# Shaping a minibinder for RadC

The target is DNA repair protein RadC from Eubacteriales, possibly a single domain of it. The site under study combines a largely hydrophobic helical face with neighbouring strands and loops.

Target sequence: MRITRYTTELTDDKITAVVKENSSNYEISNLNCPENIVRMMNDVFHAGRKAEEYVWLIAANTKMKPIGLFELTHGSVNASQLGSREVFVRLCLLGASSFVVVHNHPSGDPSPSRDDNATTKRLKSAADIMGIPLVDHIIIGDSAFYSYAEHNFS

Starting 75-residue minibinder: SRFDENGYLYSEEFLRLVRDVKKGIEEERKVYSRAEKREIVERLSRLDTKRAARMFVRLIVLLELLVRERRERNR

Predicted starting complex, target first:
């Protein structure tokens, strides 16, 4: 499966543009379940071993195949501070039909915080308005993960 | 093939049009009708693909949503 990383830059006119960073093959049949997404994120991005909180965006097409990945934030900015603007600008410019959000907890405990829940609810509502559904939000810990989709976004 | 000479996904002219629409929504509080959005798709389809033009209209909807959310937070 082809895993392509993108970044964003500002044009001279201060507009967000999408730029390809790199591309690699990863041996996996699909990313249609949280276990497979977590495996890929750990193998390719070392998500569970990050010392800081990172947030990734996985854009997918109508066939649930990834069309690109972004690292949205790291360090002092965490998933609970993630705005709809940062997510949907990238999804729209890349031409996504659906998406997954992934972040890690450096503590190793994947349990969602109150702020994680509020952010997820906000993103889910915005996704419905935009017609680009949020398929899952996954929190990666040391040896476990939390999937909002498995918990019916509740 | 979808990237310009600077490695951007969309052309500079396409991105400049995005900037103008964003400014109108954010500064002038413009709201685009369904007919106006359809016209924008046609204009942008001459600059890029019809798919890219439709994604730009989704950006318009996003910007309108963000302006509305900011007003509700600041009430």
């Amino acid at each position: 499966m082809r895993i392509t990383r993108y970044t964003t830059e500002l044009t001279d006119d201060k507009i967000t543009a999408v730029v390809k960073e790199n591309s690699s093959n990863y041996e996996i049949s699909n990313l249609n379940c949280p276990e497979n997404i977590v495996r890929m994120m750990n193998d390719v991005f070392h998500a569970g071993r990050k010392a800081e909180e990172y947030v990734w965006l996985i854009a997918a097409n109508t066939k649930m195949k990834p069309i690109g990945l972004f690292e949205l934030t790291h360090g002092s900015v965490n998933a609970s501070q993630l705005g709809s603007r940062e997510v949907f600008v990238r999804l729209c410019l890349l031409g996504a039909s659906s998406f997954v959000v992934v972040h890690n907890h450096p503590s190793g405990d994947p349990s969602p915080s109150r702020d994680d829940n509020a952010t997820t609810k906000r993103l889910k509502s915005a996704a419905d308005i935009m017609g680009i559904p949020l398929v899952d939000h996954i929190i990666i810990g040391d040896s476990a993960f939390y999937s909002y989709a498995e918990h019916n976004f509740s | 093939s979808r990237f310009d000479e600077n490695g951007y996904l969309y052309s500079e002219e396409f991105l400049r049009l995005v900037r103008d629409v964003k400014k109108g929504i954010e500064e002038e509080r413009k709201v685009y009708s369904r007919a106006e959005k359809r016209e924008i798709v046609e204009r942008l389809s001459r600059l890029d693909t019809k798919r890219a033009a439709r994604m730009f209209v989704r950006l318009i909807v996003l910007l309108e949503l963000l302006v509305r959310e900011r007003r509700e937070r600041n009430r």

Every structure and binding effect here, however plausible, is a prediction and has not been measured. Each design places substitutions in the parent sequence, meaning the best binder so far. They arrive in groups, so no outcome can be pinned on one alone. The starting binder has no reliably predicted position on the target.

## The binder's opening loop and helices

Q: What happens with Y10F in the opening loop, L15T in helix 1 and L59F in helix 3?

A: The design underperforms the parent sequence in silico. It removes a hydroxyl, makes one leucine polar and enlarges another, but neither binder docks convincingly, so contacts offer no explanation.

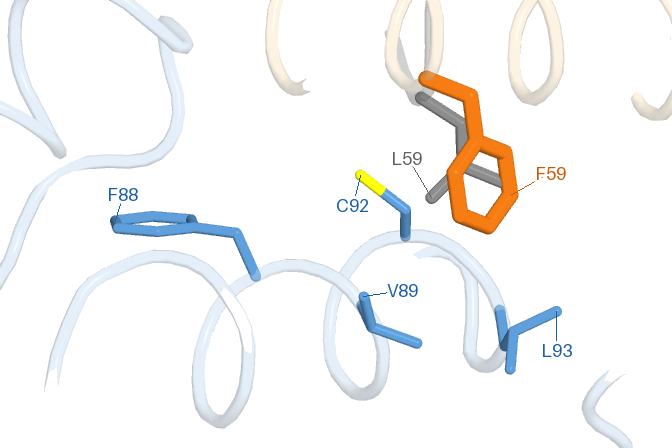
L59F near target Phe88, Val89 and Cys92, with the old side chain gray, the new one orange and target residues blue. Dashes in these pictures mark polar contacts in a single prediction; a bond that most other predictions lack is treated as absent in the text.

Q: How do R2W and F3D in the loop fare alongside R58Y in helix 3?

A: They underperform in silico. Aromatic rings replace two positive charges and an acid replaces phenylalanine, while the binding mode stays unresolved.

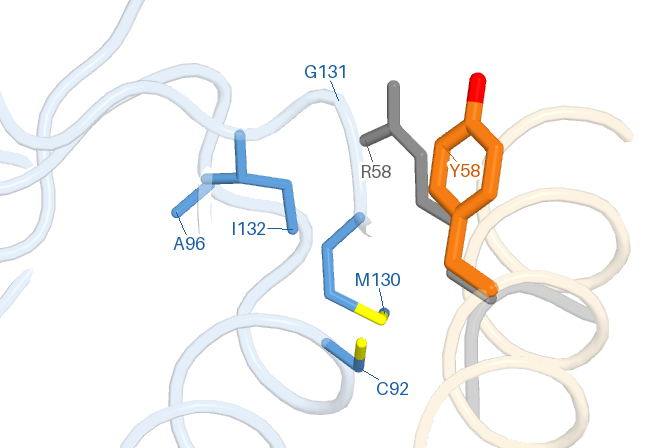
R58Y near target Cys92, Met130 and Ile132.

Q: What about E26Y in helix 1, with L59M and L62N in helix 3?

A: In silico, this design underperforms too. It gives up an acid and makes a hydrophobic helix position polar, with no dependable interface to interpret.

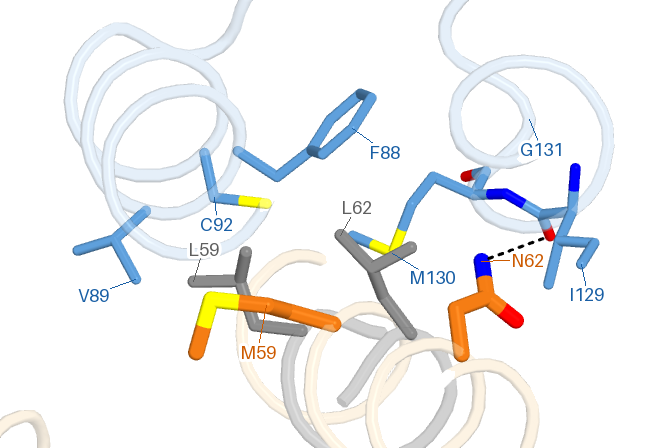
L62N and L59M near target Phe88, Val89 and Met130, with the old binder laid onto the new pose.

Q: What follows from Y10Q in the loop, E12V in helix 1 and L66M in helix 3?

A: The design outperforms in silico and becomes the parent sequence. A well-defined complex now appears. Binder Gln10 hydrogen-bonds to the backbone of target Leu93, binder Met66 rests against target Ser84 and Arg85, and binder Val12 grazes target Asp13. Glutamine's flexible amide suits an exposed backbone group, and removing Glu12 may ease repulsion from that aspartate.

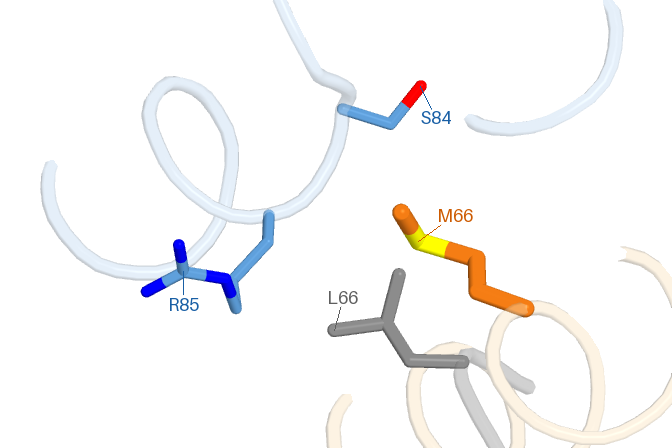
L66M beside target Ser84 and Arg85.

Q: How does the binder respond to E5Q and L9P in the loop, plus K23R in helix 1?

A: It underperforms in silico, and its placement becomes uncertain. Binder Glu5 and Lys23 have no lasting target contacts, but Leu9 touches target Val18 and Leu94 and forms a backbone hydrogen bond with Val18. Proline lacks a backbone NH and restricts the chain, which may disturb that pairing.

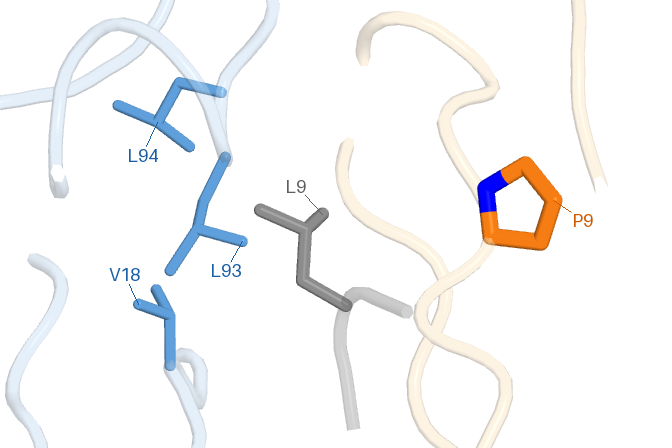
L9P near target Val18 and Leu94, with the variant laid onto the earlier design's pose.

## The helical face and adjoining strand

Q: What is the effect of E26Q in helix 1, with R58Q and L59G in helix 3?

A: The design underperforms by a wide margin in silico and has no trustworthy docking. In the parent sequence, Glu26 forms a salt bridge with target Arg85, Arg58 hydrogen-bonds to the backbone of target Met130, and Leu59 covers target Phe88, Val89, Cys92 and Met130. Glutamine cannot supply either charge, while glycine probably leaves a cavity and loosens the helix.

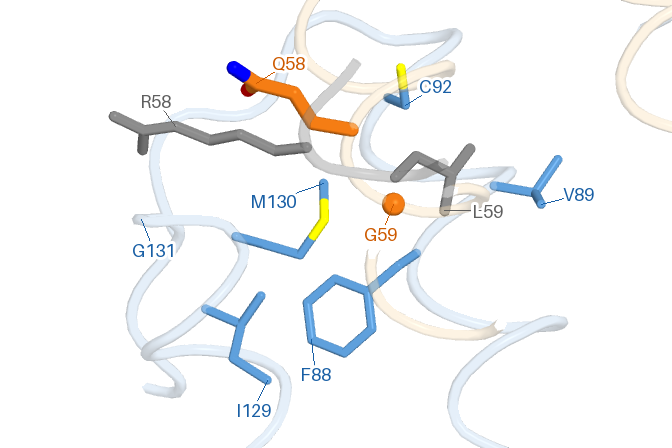
L59G and R58Q near target Phe88, Cys92 and Met130, with the variant laid onto the earlier design's pose.

Q: How does Q10W in the loop fare with R58Y and M66N in helix 3?

A: This combination underperforms sharply in silico, leaving no clear binding mode. Bulky rings may be unable to reproduce the hydrogen bonds from binder Gln10 and Arg58 to the target backbone. Asparagine also offers less surface than methionine to target Ser84 and Arg85.

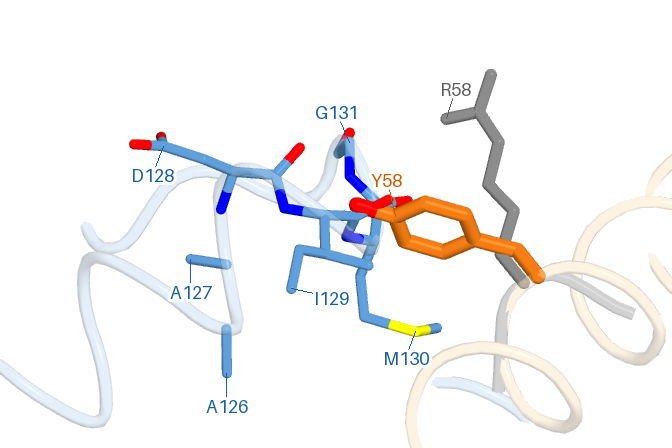
R58Y near target Ile129 and Met130, with the variant laid onto the earlier design's pose.

Q: What comes of L9P and Q10D in the loop, with F56V in helix 3?

A: In silico, the result greatly underperforms, and the complex is no longer well defined. Proline again threatens the pairing with target Val18. Aspartate is shorter than glutamine and cannot donate a hydrogen bond to the backbone of target Leu93, while valine may fall short of target Cys92, which binder Phe56 touches.

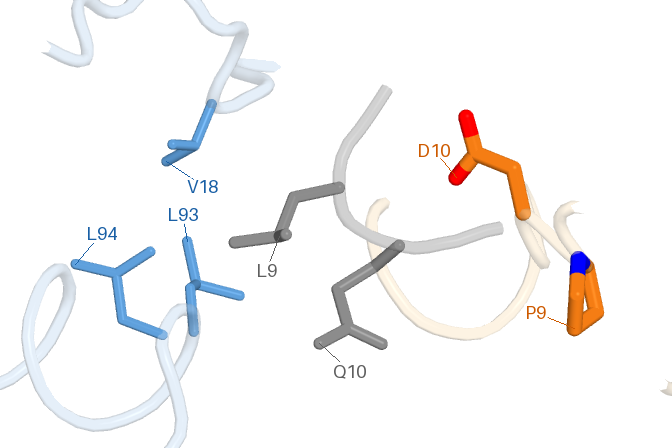
L9P and Q10D near target Val18, Leu93 and Leu94, with the variant laid onto the earlier design's pose.

Q: What do L15Y and R16Y in helix 1 do together with L62Q in helix 3?

A: They underperform heavily in silico, with no reliable placement. In the parent sequence, Leu15 lies against target Ile15 and Ala17, and Arg16 forms a salt bridge with target Asp13. Tyrosines may crowd this patch and cannot replace the charge. Binder Leu62 nestles among target Phe88, Ala126, Ile129 and Met130, a greasy setting likely to disfavor glutamine.

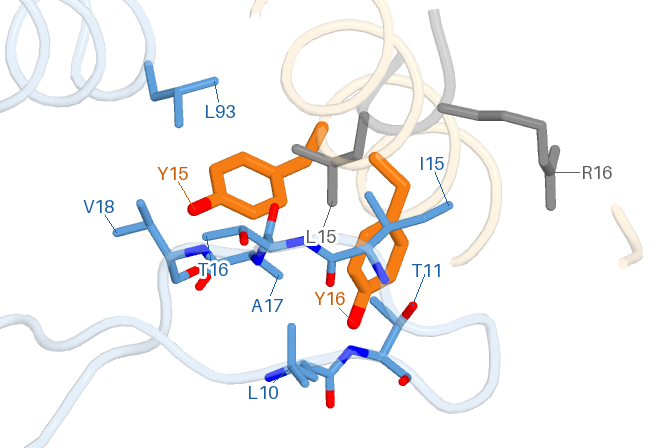
L15Y and R16Y near target Ile15 and Ala17, with the variant laid onto the earlier design's pose.

## Around target Arg85

Q: What happens with F3E in the loop, K22M in helix 1 and V61I in helix 3?

A: The design outperforms by a wide margin in silico and becomes the parent sequence. Binder Lys22 touches target Val89 but holds a positive charge near target Arg85. Met22 lies against both without that repulsion, a plausible source of the gain. Binder Glu3 and Ile61 add only glancing contacts with target Lys20 and Ile129, respectively. The gain comes even though binder Leu9 loses its backbone hydrogen bond with target Val18.

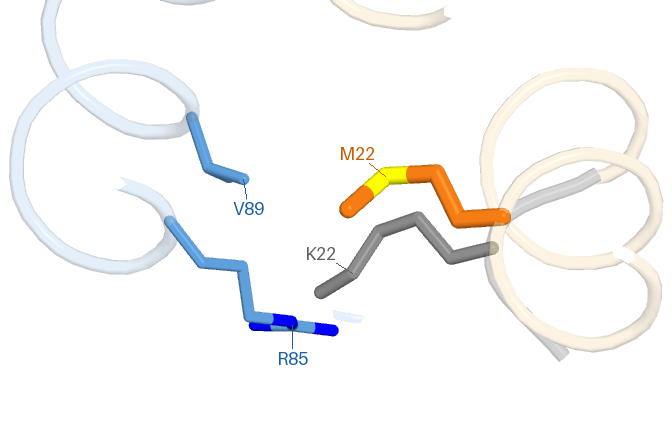
K22M beside target Arg85 and Val89.

Q: How do L59I, L63E and L65F, all in helix 3, compare?

A: They underperform markedly in silico. Binder Ile59 adds target Phe88 to leucine's contacts, and Phe65 meets target Ile129 more fully. Binder Glu63 touches target Arg85, as leucine does, but forms no salt bridge. Meanwhile, binder Met22 loses target Val89 and Met66 loses target Ser84, suggesting that local gains disturb the wider fit.

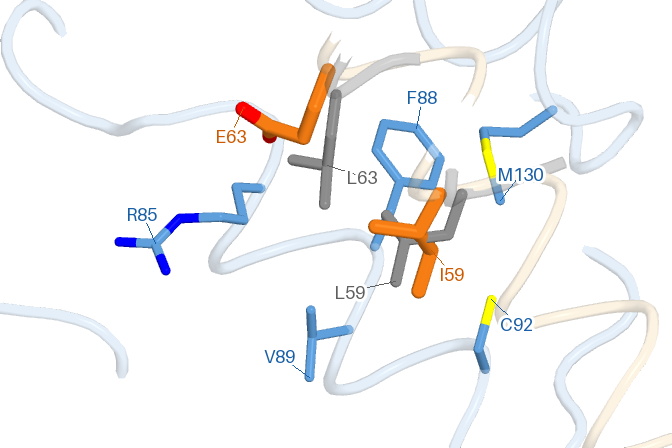
L59I and L63E near target Arg85, Phe88, Val89 and Met130.

## The strands and flanking loops

Q: What results from L9I in the loop, R19E in helix 1 and M66N in helix 3?

A: The design underperforms in silico. Binder Ile9 keeps target Val18 and Leu94 but loses Tyr6, and the shorter Asn66 only brushes target Ser84. Binder Glu19 still touches target Ile15, while Gln10 no longer nestles against target Leu93. Thinner packing is a likely cost.

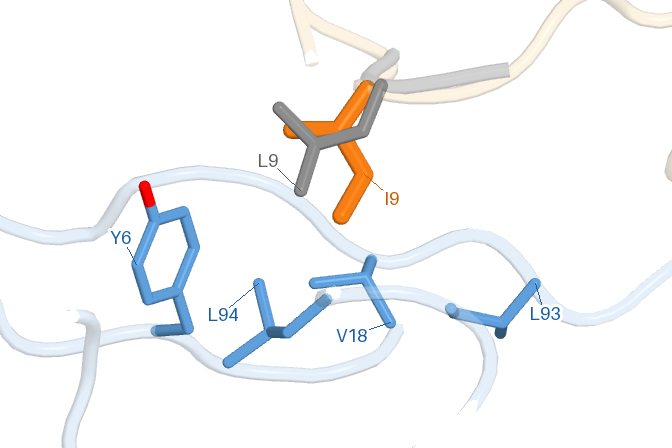
L9I near target Tyr6, Val18 and Leu94.

Q: What about Q10F in the loop, L15H in helix 1 and I61L in helix 3?

A: In silico, these substitutions underperform substantially. Binder His15 gains a hydrogen bond to the backbone of target Thr16 and reaches Val18 and Leu93, which binder Phe14 now also meets. However, binder Phe10 touches target Leu93 without glutamine's hydrogen bond, and Leu61 loses the faint contact with target Ile129. The lost bond may matter more than the added contacts.

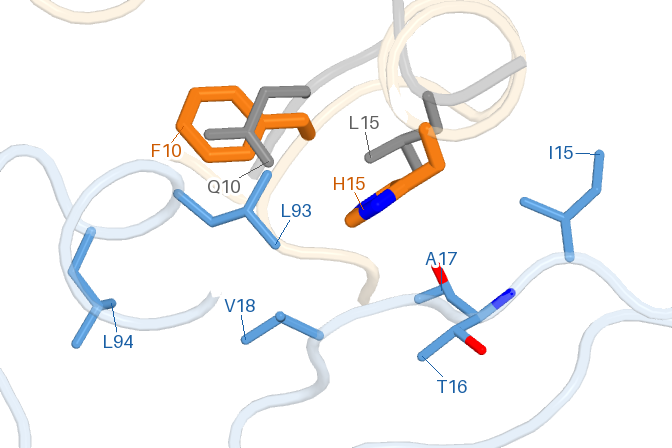
L15H and Q10F near target Thr16, Val18 and Leu93.

Q: How does helix 3 respond to M55F, L59A and M66E?

A: The design underperforms severely in silico, and its docking becomes uncertain. In the parent sequence, Met55 fits against target Cys92 and Gly95, where a rigid ring may be awkward. Alanine probably cannot match Leu59's coverage of target Val89, Cys92 and Met130, and glutamate puts a charge where methionine meets target Ser84.

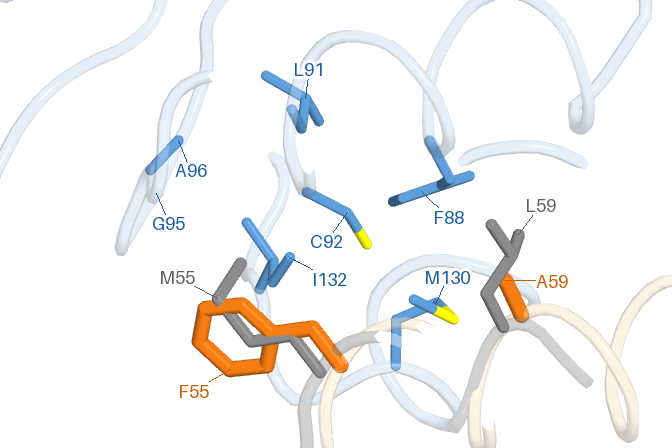
M55F and L59A near target Cys92, Gly95 and Met130.

Q: What is the effect of E3F and Y32F in loops, with K23R in helix 1?

A: The design falls well behind, underperforming in silico. Restored binder Phe3 lies against target Tyr6 and Lys20, and binder Arg2 gains a hydrogen bond to the backbone of target Leu94. Binder positions 23 and 32 have no steady contact before or after. These contacts do not explain the decline.

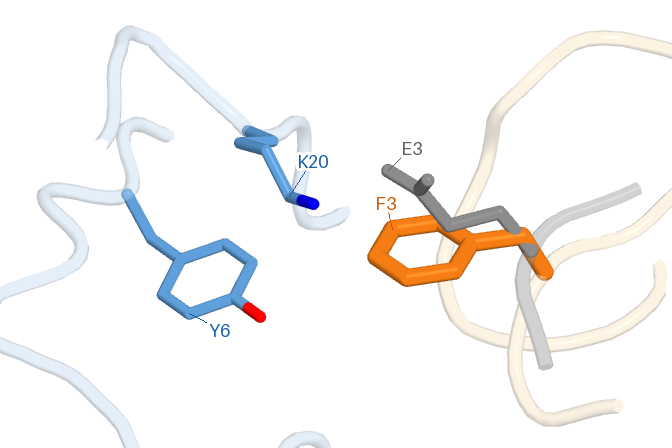
E3F near target Tyr6 and Lys20.

Q: How does Y8K in the loop fare with R51H and L62V in helix 3?

A: It underperforms considerably in silico. Binder Lys8 keeps target Ala17 but loses Thr11 and Val19, and the smaller Val62 loses target Phe88. Binder His51 gives up arginine's hydrogen bonds to target Ser97 and the backbone of Gly95 and Ala96, probably for lack of reach. A new backbone bond from binder Gly7 to target Lys20, and contact between binder Leu15 and target Leu93, apparently cannot compensate.

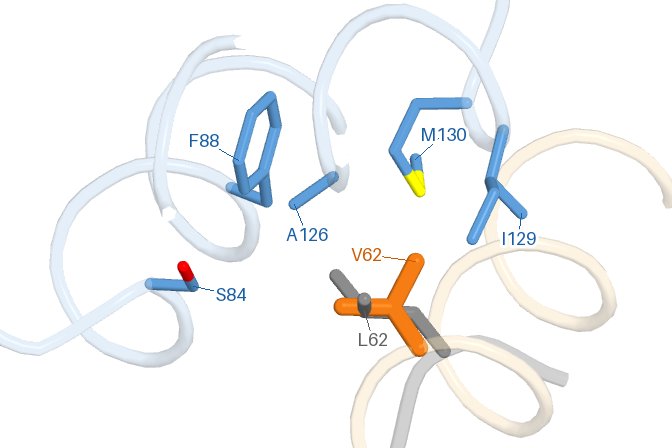
L62V near target Phe88, Ala126, Ile129 and Met130.

## What RadC asks of a binder

The best design carries Y10Q, E12V and L66M together with F3E, K22M and V61I. It far outperforms the start in silico and has a confidently predicted interface.

Final sequence: SREDENGYLQSVEFLRLVRDVMKGIEEERKVYSRAEKREIVERLSRLDTKRAARMFVRLIILLELMVRERRERNR

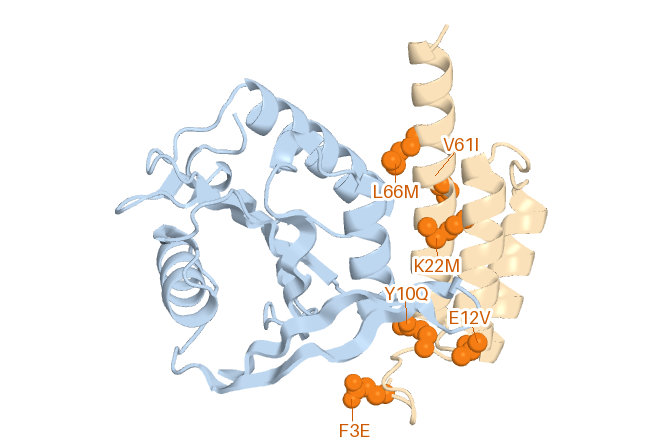
The final complex, with the target pale blue, the binder pale orange and side chains that differ from the start as orange spheres.

The predictions favor a hydrophobic helix 3, with Met55, Leu59 and Leu62 covering the patch around target Phe88, Val89, Cys92 and Met130, and Leu63 and Met66 reaching target Arg85 and Ser84. Beside target Arg85, they favor neutral Met22 and acidic Glu26 on the binder.

Along the target's strands, the favored binder uses aromatic Tyr8, aliphatic Leu9 and Leu15, and Arg19 against target Ile15. Long polar side chains secure the edges: binder Gln10 bonds to the backbone of target Leu93, Arg16 pairs with target Asp13, Arg51 reaches target Gly95 through Ser97, and Arg58 bonds to the backbone of target Ile129.

With the caution that no substitution is tested alone, the predictions argue against proline at binder position 9, positive charge at 22, small or polar residues in the hydrophobic core of the interface, and trading the edge hydrogen bonds for aromatic bulk.